Mutating a minibinder against a DinB family protein

Target, a DinB family protein from a Chloroflexota bacterium: MSERKEALRSHMELQHAASWAVLEGLKESDMSVEVYSAVEGTWTVKDLIGHLADGERGNLGQAQRLVAGEQTVPPDFDLDRWNRGAVRKAANRSSAELLTTIADSYSRALSFLESLDDMDLDKVGLHSSGAMMTTEDFLSRMVDHRLQHVTDIQAALG

Starting binder, 93 residues: LEKLIEDLKELGVPDLEYKENPFGDELHYFEVNYGGKTFHLLVYDDGKYSDVLIVDEKGEKVLIENVDLDDEEQRKEAARKVKEFMKSVVENS

The predicted pose of the binder on its target:
Amino acid sequence: MSERKEALRSHMELQHAASWAVLEGLKESDMSVEVYSAVEGTWTVKDLIGHLADGERGNLGQAQRLVAGEQTVPPDFDLDRWNRGAVRKAANRSSAELLTTIADSYSRALSFLESLDDMDLDKVGLHSSGAMMTTEDFLSRMVDHRLQHVTDIQAALG
Amino acid sequence: LEKLIEDLKELGVPDLEYKENPFGDELHYFEVNYGGKTFHLLVYDDGKYSDVLIVDEKGEKVLIENVDLDDEEQRKEAARKVKEFMKSVVENS
């Protein structure tokens, strides 16, 4: 186990623990609270949980394909369009199911990291956002992006 | 989706190559060659409805939203719009 893998794992564990404490403490009455407002619509707490469940699964899948030497996303992938669809689909799933999906993706991400060497972590590929990212960046983003949104959820709940 | 591709072939767009991607059955991606130019066709499958996106080499695009691909009229209209975009790009090059 390299110091680099240990540092990434520790970072992921720290960010997960911080964000998960907030998520598992949410009540059903919190789910409908508006967090972001825009001209074209609003995202509630539940919408964000659905977005996180989809995005973390997607980041892991992209990292796995990158390490395997496969295409991570098609050219001209439209992340904003994808996100609207993902949130719309999540409306048909319970908040409990979505949280389970997030926990599963996290557990699978840690197992995946354990299988990698440092050279795997340096592989670079196109992320769904349009940025070029390393395998390490893909994995770190799962928890960093989650903590960012969870912080906004806390602010909205007051 | 198969019927949409058949409609495009009937409209004179036979050169479509399906490309696998990490989003599985939720996103379908084709490389399309028409009039000496390459286009990217992306179909976002949201269950009941789909959004159909066609993008040229310069990044110019047409997005056709909320298409019921099981409705023949809507599906054929989407195919026609995709074809017209590609034809316009070729004619203006």

The site centers on a target loop containing P74, P75, D76, F77 and D78, and on the following helix with R81, W82, R88 and K89. The binder meets it with β-strands and their connecting loops. All structures and binding effects here come from computation, not experiment. Each variant mutates the baseline, the best binder so far.

1. What does K19Y/P22D do? Binder K19, in strand 1, has no steady contact, while loop residue P22 rests against target R65 and T72. Prediction: The variant ranks lower and cannot be placed reliably. Losing proline's rigid ring may loosen the loop, though the two mutations are not separated here.

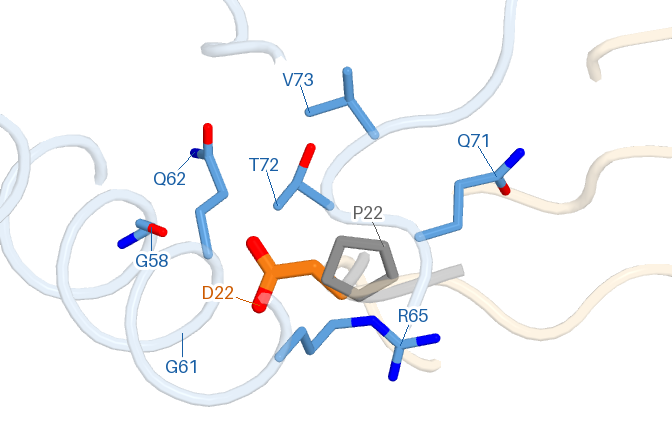
P22D near target R65 and T72, with the old side chain gray, the new one orange and target residues blue. Each close-up shows one of several predicted models, with close polar atoms joined by dashes; the text follows the consensus of the predictions, so the two can differ.

2. How does N21L/P22E/Y29I fare? Binder N21 touches target P74, P22 meets R65 and T72, and Y29, in strand 2, lies against P74 and P75. Prediction: It is predicted to bind worse, with an uncertain pose. Proline again gives way to an acid, and isoleucine lacks the aromatic face that suits the target's prolines; either could contribute.

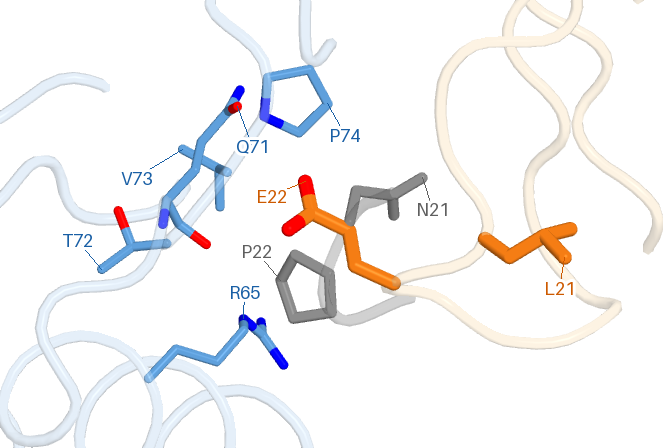
P22E and N21L beside target R65, T72 and P74.

3. What about E26M/L27W, in strand 2? Binder E26 forms salt bridges with target R57 and K89 and touches W82, while L27 nestles against P74 and F77. Prediction: This ranks far lower, and no dependable pose emerges. Methionine cannot pair with charges, and tryptophan may be too bulky for leucine's space.

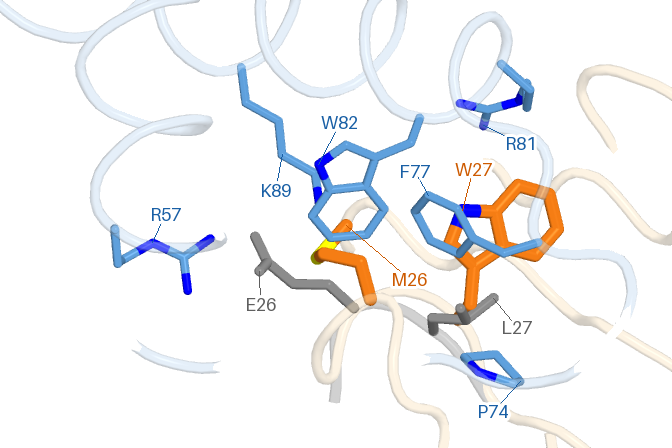
E26M and L27W near target R57, F77, W82 and K89, with the binders superimposed.

4. What follows from E26K/E65F? Binder E26 pairs with target R57 and K89, and E65, in strand 5, grazes R84. Prediction: Much weaker binding is expected, with no clear placement. Both mutations remove acids facing basic residues, and the new lysine could be repelled.

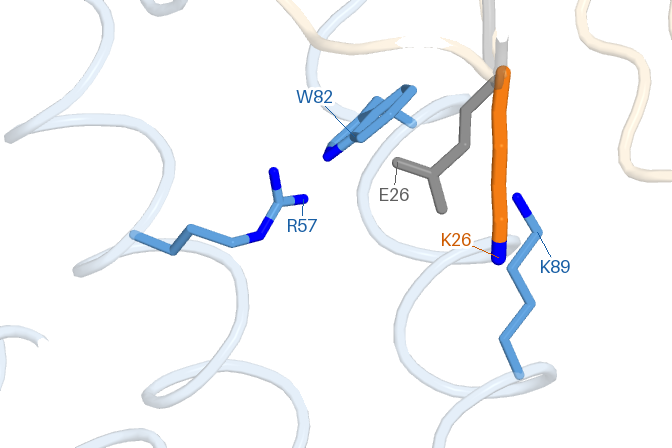
E26K near target R57, W82 and K89, with the binders superimposed.

5. What is the effect of K19Y/L63K? Neither binder K19 nor L63, in strand 5, touches the target steadily. Prediction: The variant is predicted to bind better and becomes the baseline. K63 forms a salt bridge with target D78, Y19 brushes Q71, and binder L42 now meets D76. The new charge pair plausibly helps, although it is not tested alone. Binder E26 loses its bridge to target R57, and D45 its backbone hydrogen bond to K89, so neither appears essential.

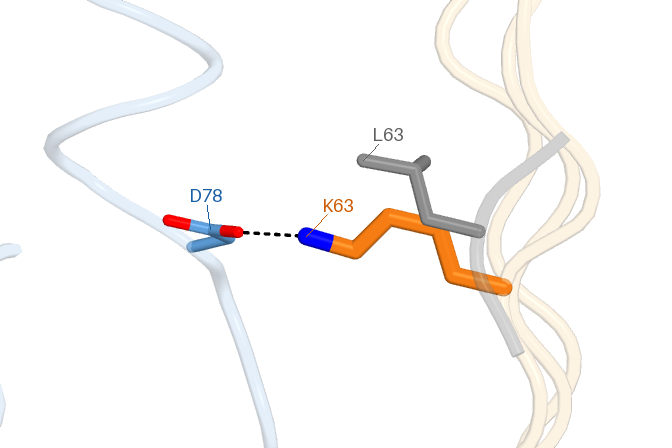
L63K beside target D78.

6. How do the loop mutations G12N/F23D/D25N play out? Binder F23 sits against target V73, F77 and W82, while G12 and D25 have no steady partners. Prediction: The variant ranks higher, and all three carry forward. The pose shifts, taking binder P22 away from target R65 and T72. N12 stays out of contact, but D23 forms a salt bridge with target R93, and N25 hydrogen-bonds to the backbone of W82 while lying against W82, G85 and A86. Binder L27 also reaches W82. Together these gains may outweigh the loss of phenylalanine's hydrophobic contacts.

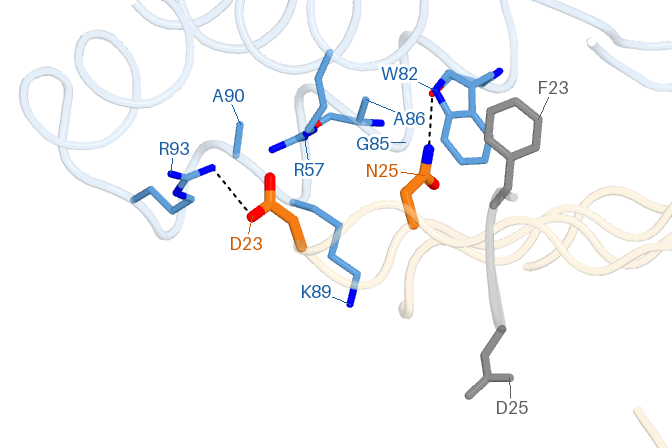
F23D and D25N near target W82, G85, A86 and R93, with the old binder laid onto the new pose.

7. What happens with H40N/L53Q? Binder H40, in strand 3, hydrogen-bonds to target D76, which L53, in strand 4, only skims. Prediction: It falls far below the baseline. N40 merely brushes target P75, although Q53 gains a hydrogen bond to the D76 backbone. Asparagine may be too short to replace histidine, and leucine may have been supporting the binder's own sheet.

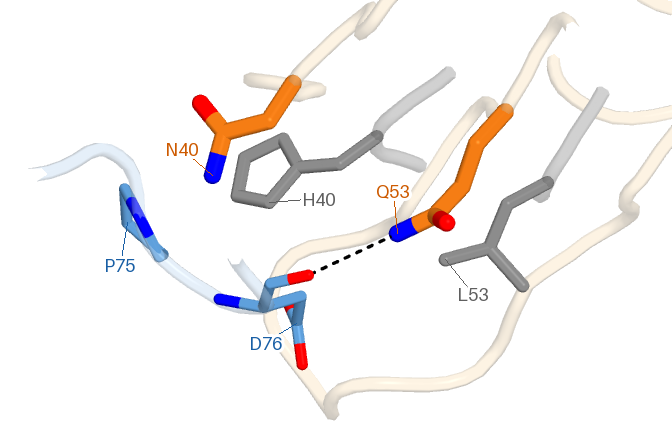
H40N and L53Q beside target P75 and D76.

8. Where does N21P/E26L land? In the current pose, binder N21 hydrogen-bonds to target D54 and touches W82, while E26 only grazes W82. Prediction: It is predicted to bind far worse, and its pose is unresolved. Proline cannot donate a hydrogen bond and may distort the loop. Leucine also removes a negative charge from a broadly basic neighborhood.

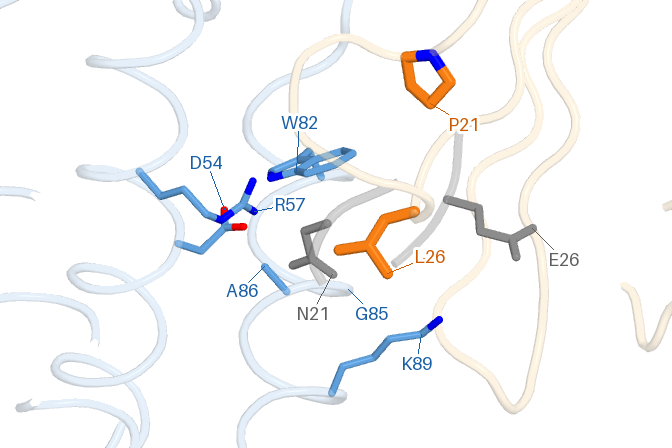
E26L and N21P near target D54, R57 and W82.

9. What comes of Y19F/D46V? Binder Y19 now lies against target P74. Loop residue D46 forms salt bridges with target R81 and R88 and touches G85. Prediction: The ranking drops steeply, without a trustworthy pose. Phenylalanine keeps the ring, whereas valine cannot pair with either arginine, making D46V the likelier but unproven cause.

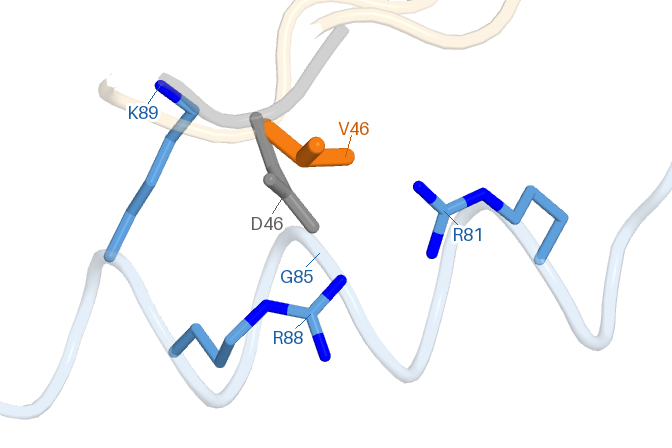
D46V among target R81, G85, R88 and K89.

10. How does L42R/L53H compare? Binder L42, in strand 3, rests against target D76, and L53 touches it lightly. Prediction: This variant ranks much lower. R42 hydrogen-bonds to the backbone of target D76 rather than pairing with its charge, and H53 has no steady partner. The pose shifts: binder D23 trades target R93 for R65, and N25 loses W82. Polar replacements may unsettle a sheet surface that suits leucine.

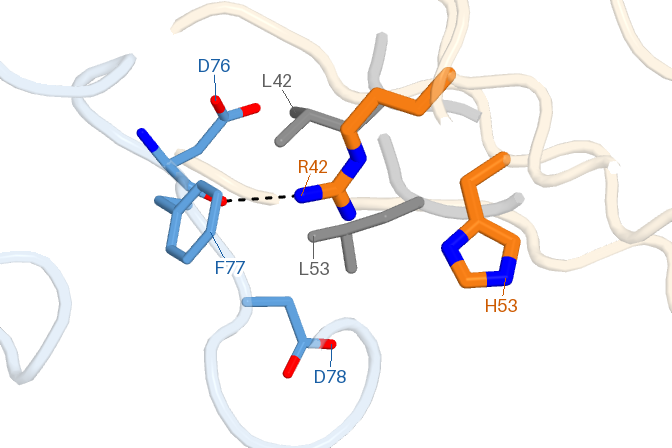
L42R and L53H near target D76, F77 and D78.

11. What does L1M/L53Q/S88K change? Binder L53 skims target D76, while L1, at the N-terminus, and S88, in helix 2, have no steady contact. Prediction: Binding is expected to be far worse. The new side chains make much the same contacts as the old, yet the pose shifts, breaking the bonds from binder D23 to target R93 and from N25 to the W82 backbone. Local contacts do not explain this, though the recurring loss of L53 suggests a structural role.

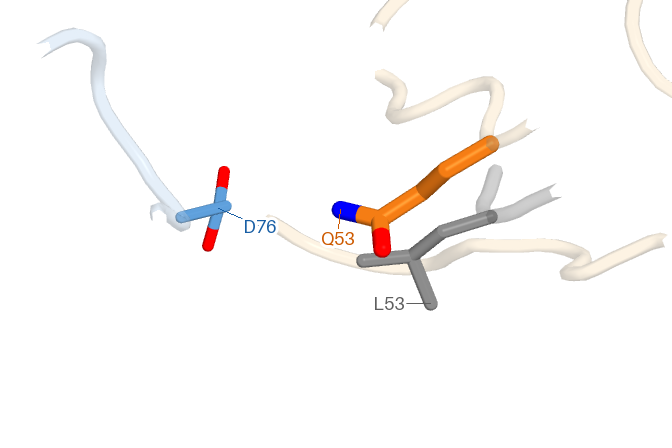
L53Q beside target D76.

12. And E17V/L27E? Binder E17, in strand 1, brushes target Q71, while L27 lies against F77 and W82. Prediction: The variant ranks far lower and finds no reliable placement. Glutamate would put a charge against two aromatic rings, a likely penalty where leucine fits well.

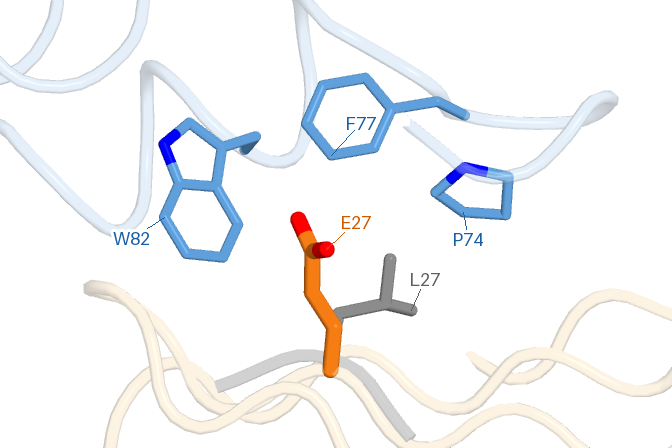
L27E near target P74, F77 and W82, with the binders superimposed.

13. What results from Y18F/N21S/E26Y? Binder Y18, in strand 1, has no steady contact, N21 hydrogen-bonds to target D54 and touches W82, and E26 grazes W82. Prediction: It is predicted to bind worse. F18 remains out of contact, Y26 adds little, and S21 keeps target W82 but loses D54, perhaps because serine is shorter. The bridge from binder D23 to target R93 also disappears.

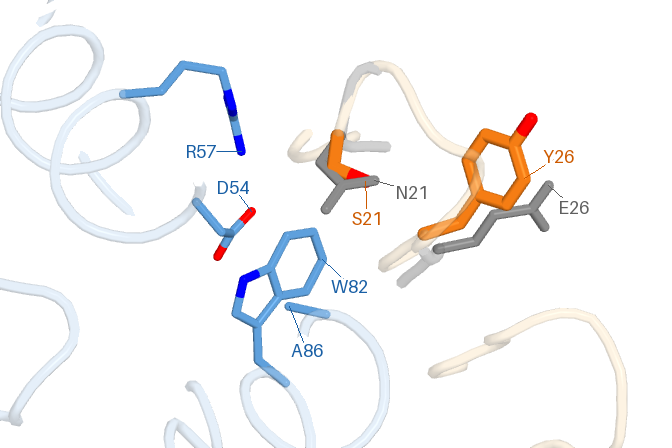
N21S and E26Y near target D54, R57 and W82.

14. How does E17Q/D23F/N66D turn out? Binder D23 pairs with target R93, while E17 brushes Q71 and N66, in strand 5, brushes R84. Prediction: It ranks well below the baseline, a large drop. Q17 and D66 make no steady contact. F23 recovers target V73, F77 and W82, but the pose shifts and binder N25 loses W82 and G85. The loop's hydrophobic and polar arrangements seem to compete, with the polar one favored.

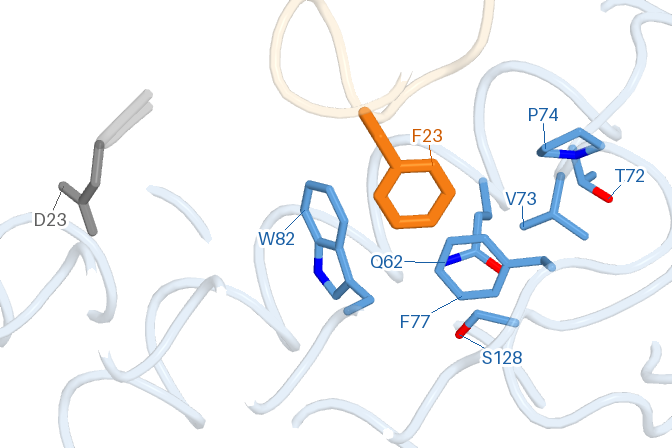
D23F near target V73, F77 and W82, with the old binder laid onto the new pose.

15. What does E17Q/S50T bring? Binder E17 lightly touches target Q71, as S50, in strand 4, does R81. Prediction: The variant is predicted to bind far better, and both mutations are kept. Q17 still just brushes target Q71, and T50 has no steady contact. Elsewhere, binder E65 gains a salt bridge with target R84, and N25 loses A86. The mutated residues' contacts do not explain so large a gain. Threonine may steady the strand, but neither mutation is tested alone.

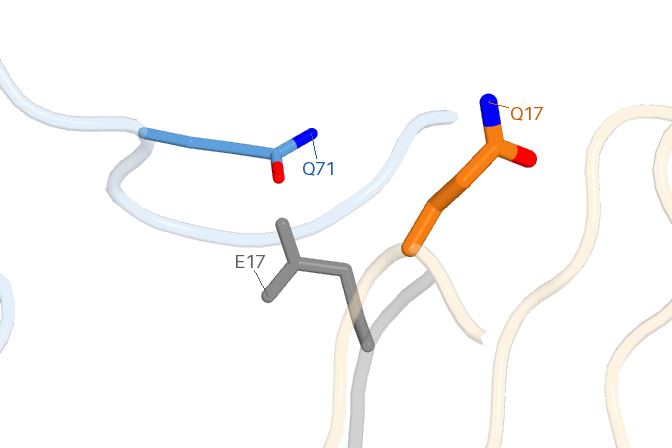
E17Q beside target Q71.

The best design overall is variant 15, which carries G12N/E17Q/K19Y/F23D/D25N/S50T/L63K. It ranks far higher than the start, and its interface is predicted with confidence.

Final binder: LEKLIEDLKELNVPDLQYYENPDGNELHYFEVNYGGKTFHLLVYDDGKYTDVLIVDEKGEKVKIENVDLDDEEQRKEAARKVKEFMKSVVENS

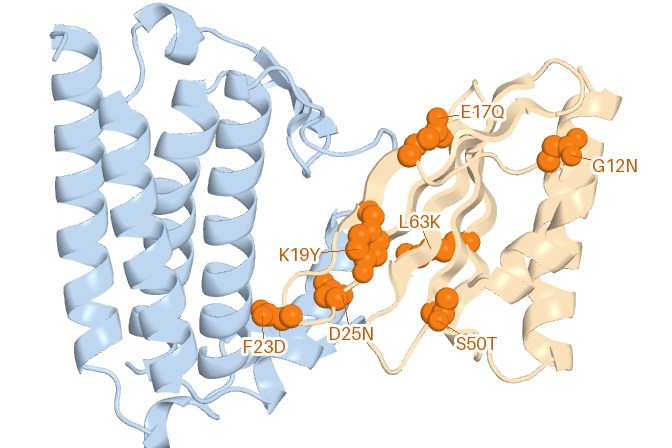
The final complex, with the target pale blue, the binder pale orange and side chains that differ from the start as orange spheres.

What does this target want from a binder? The predictions favor a hydrophobic center with matched charges around it. In the final model, binder L27 covers target P74, F77 and W82, the rings of Y18 and Y29 meet the proline-rich loop, and Y44 lies against D78 and R81. Binder H40 hydrogen-bonds to target D76, flanked by L42 and V55, while N25 supplies an amide for the W82 backbone.

Around that center, acids suit the target's arginines: binder D23 pairs with R57 and R93, D46 with R81 and R88, D51 with R81, and E65 with R84. Binder K63 answers target D78, although it also sits near the like-charged R84.

The predictions discourage charge or extra bulk at binder position 27, polar replacements for L42 or L53, and loss of H40, D23 or D46. They also favor keeping N21, P22 and E26, since every variant replacing them ranks lower. All these mutations came in combinations, so each position's individual importance remains an inference.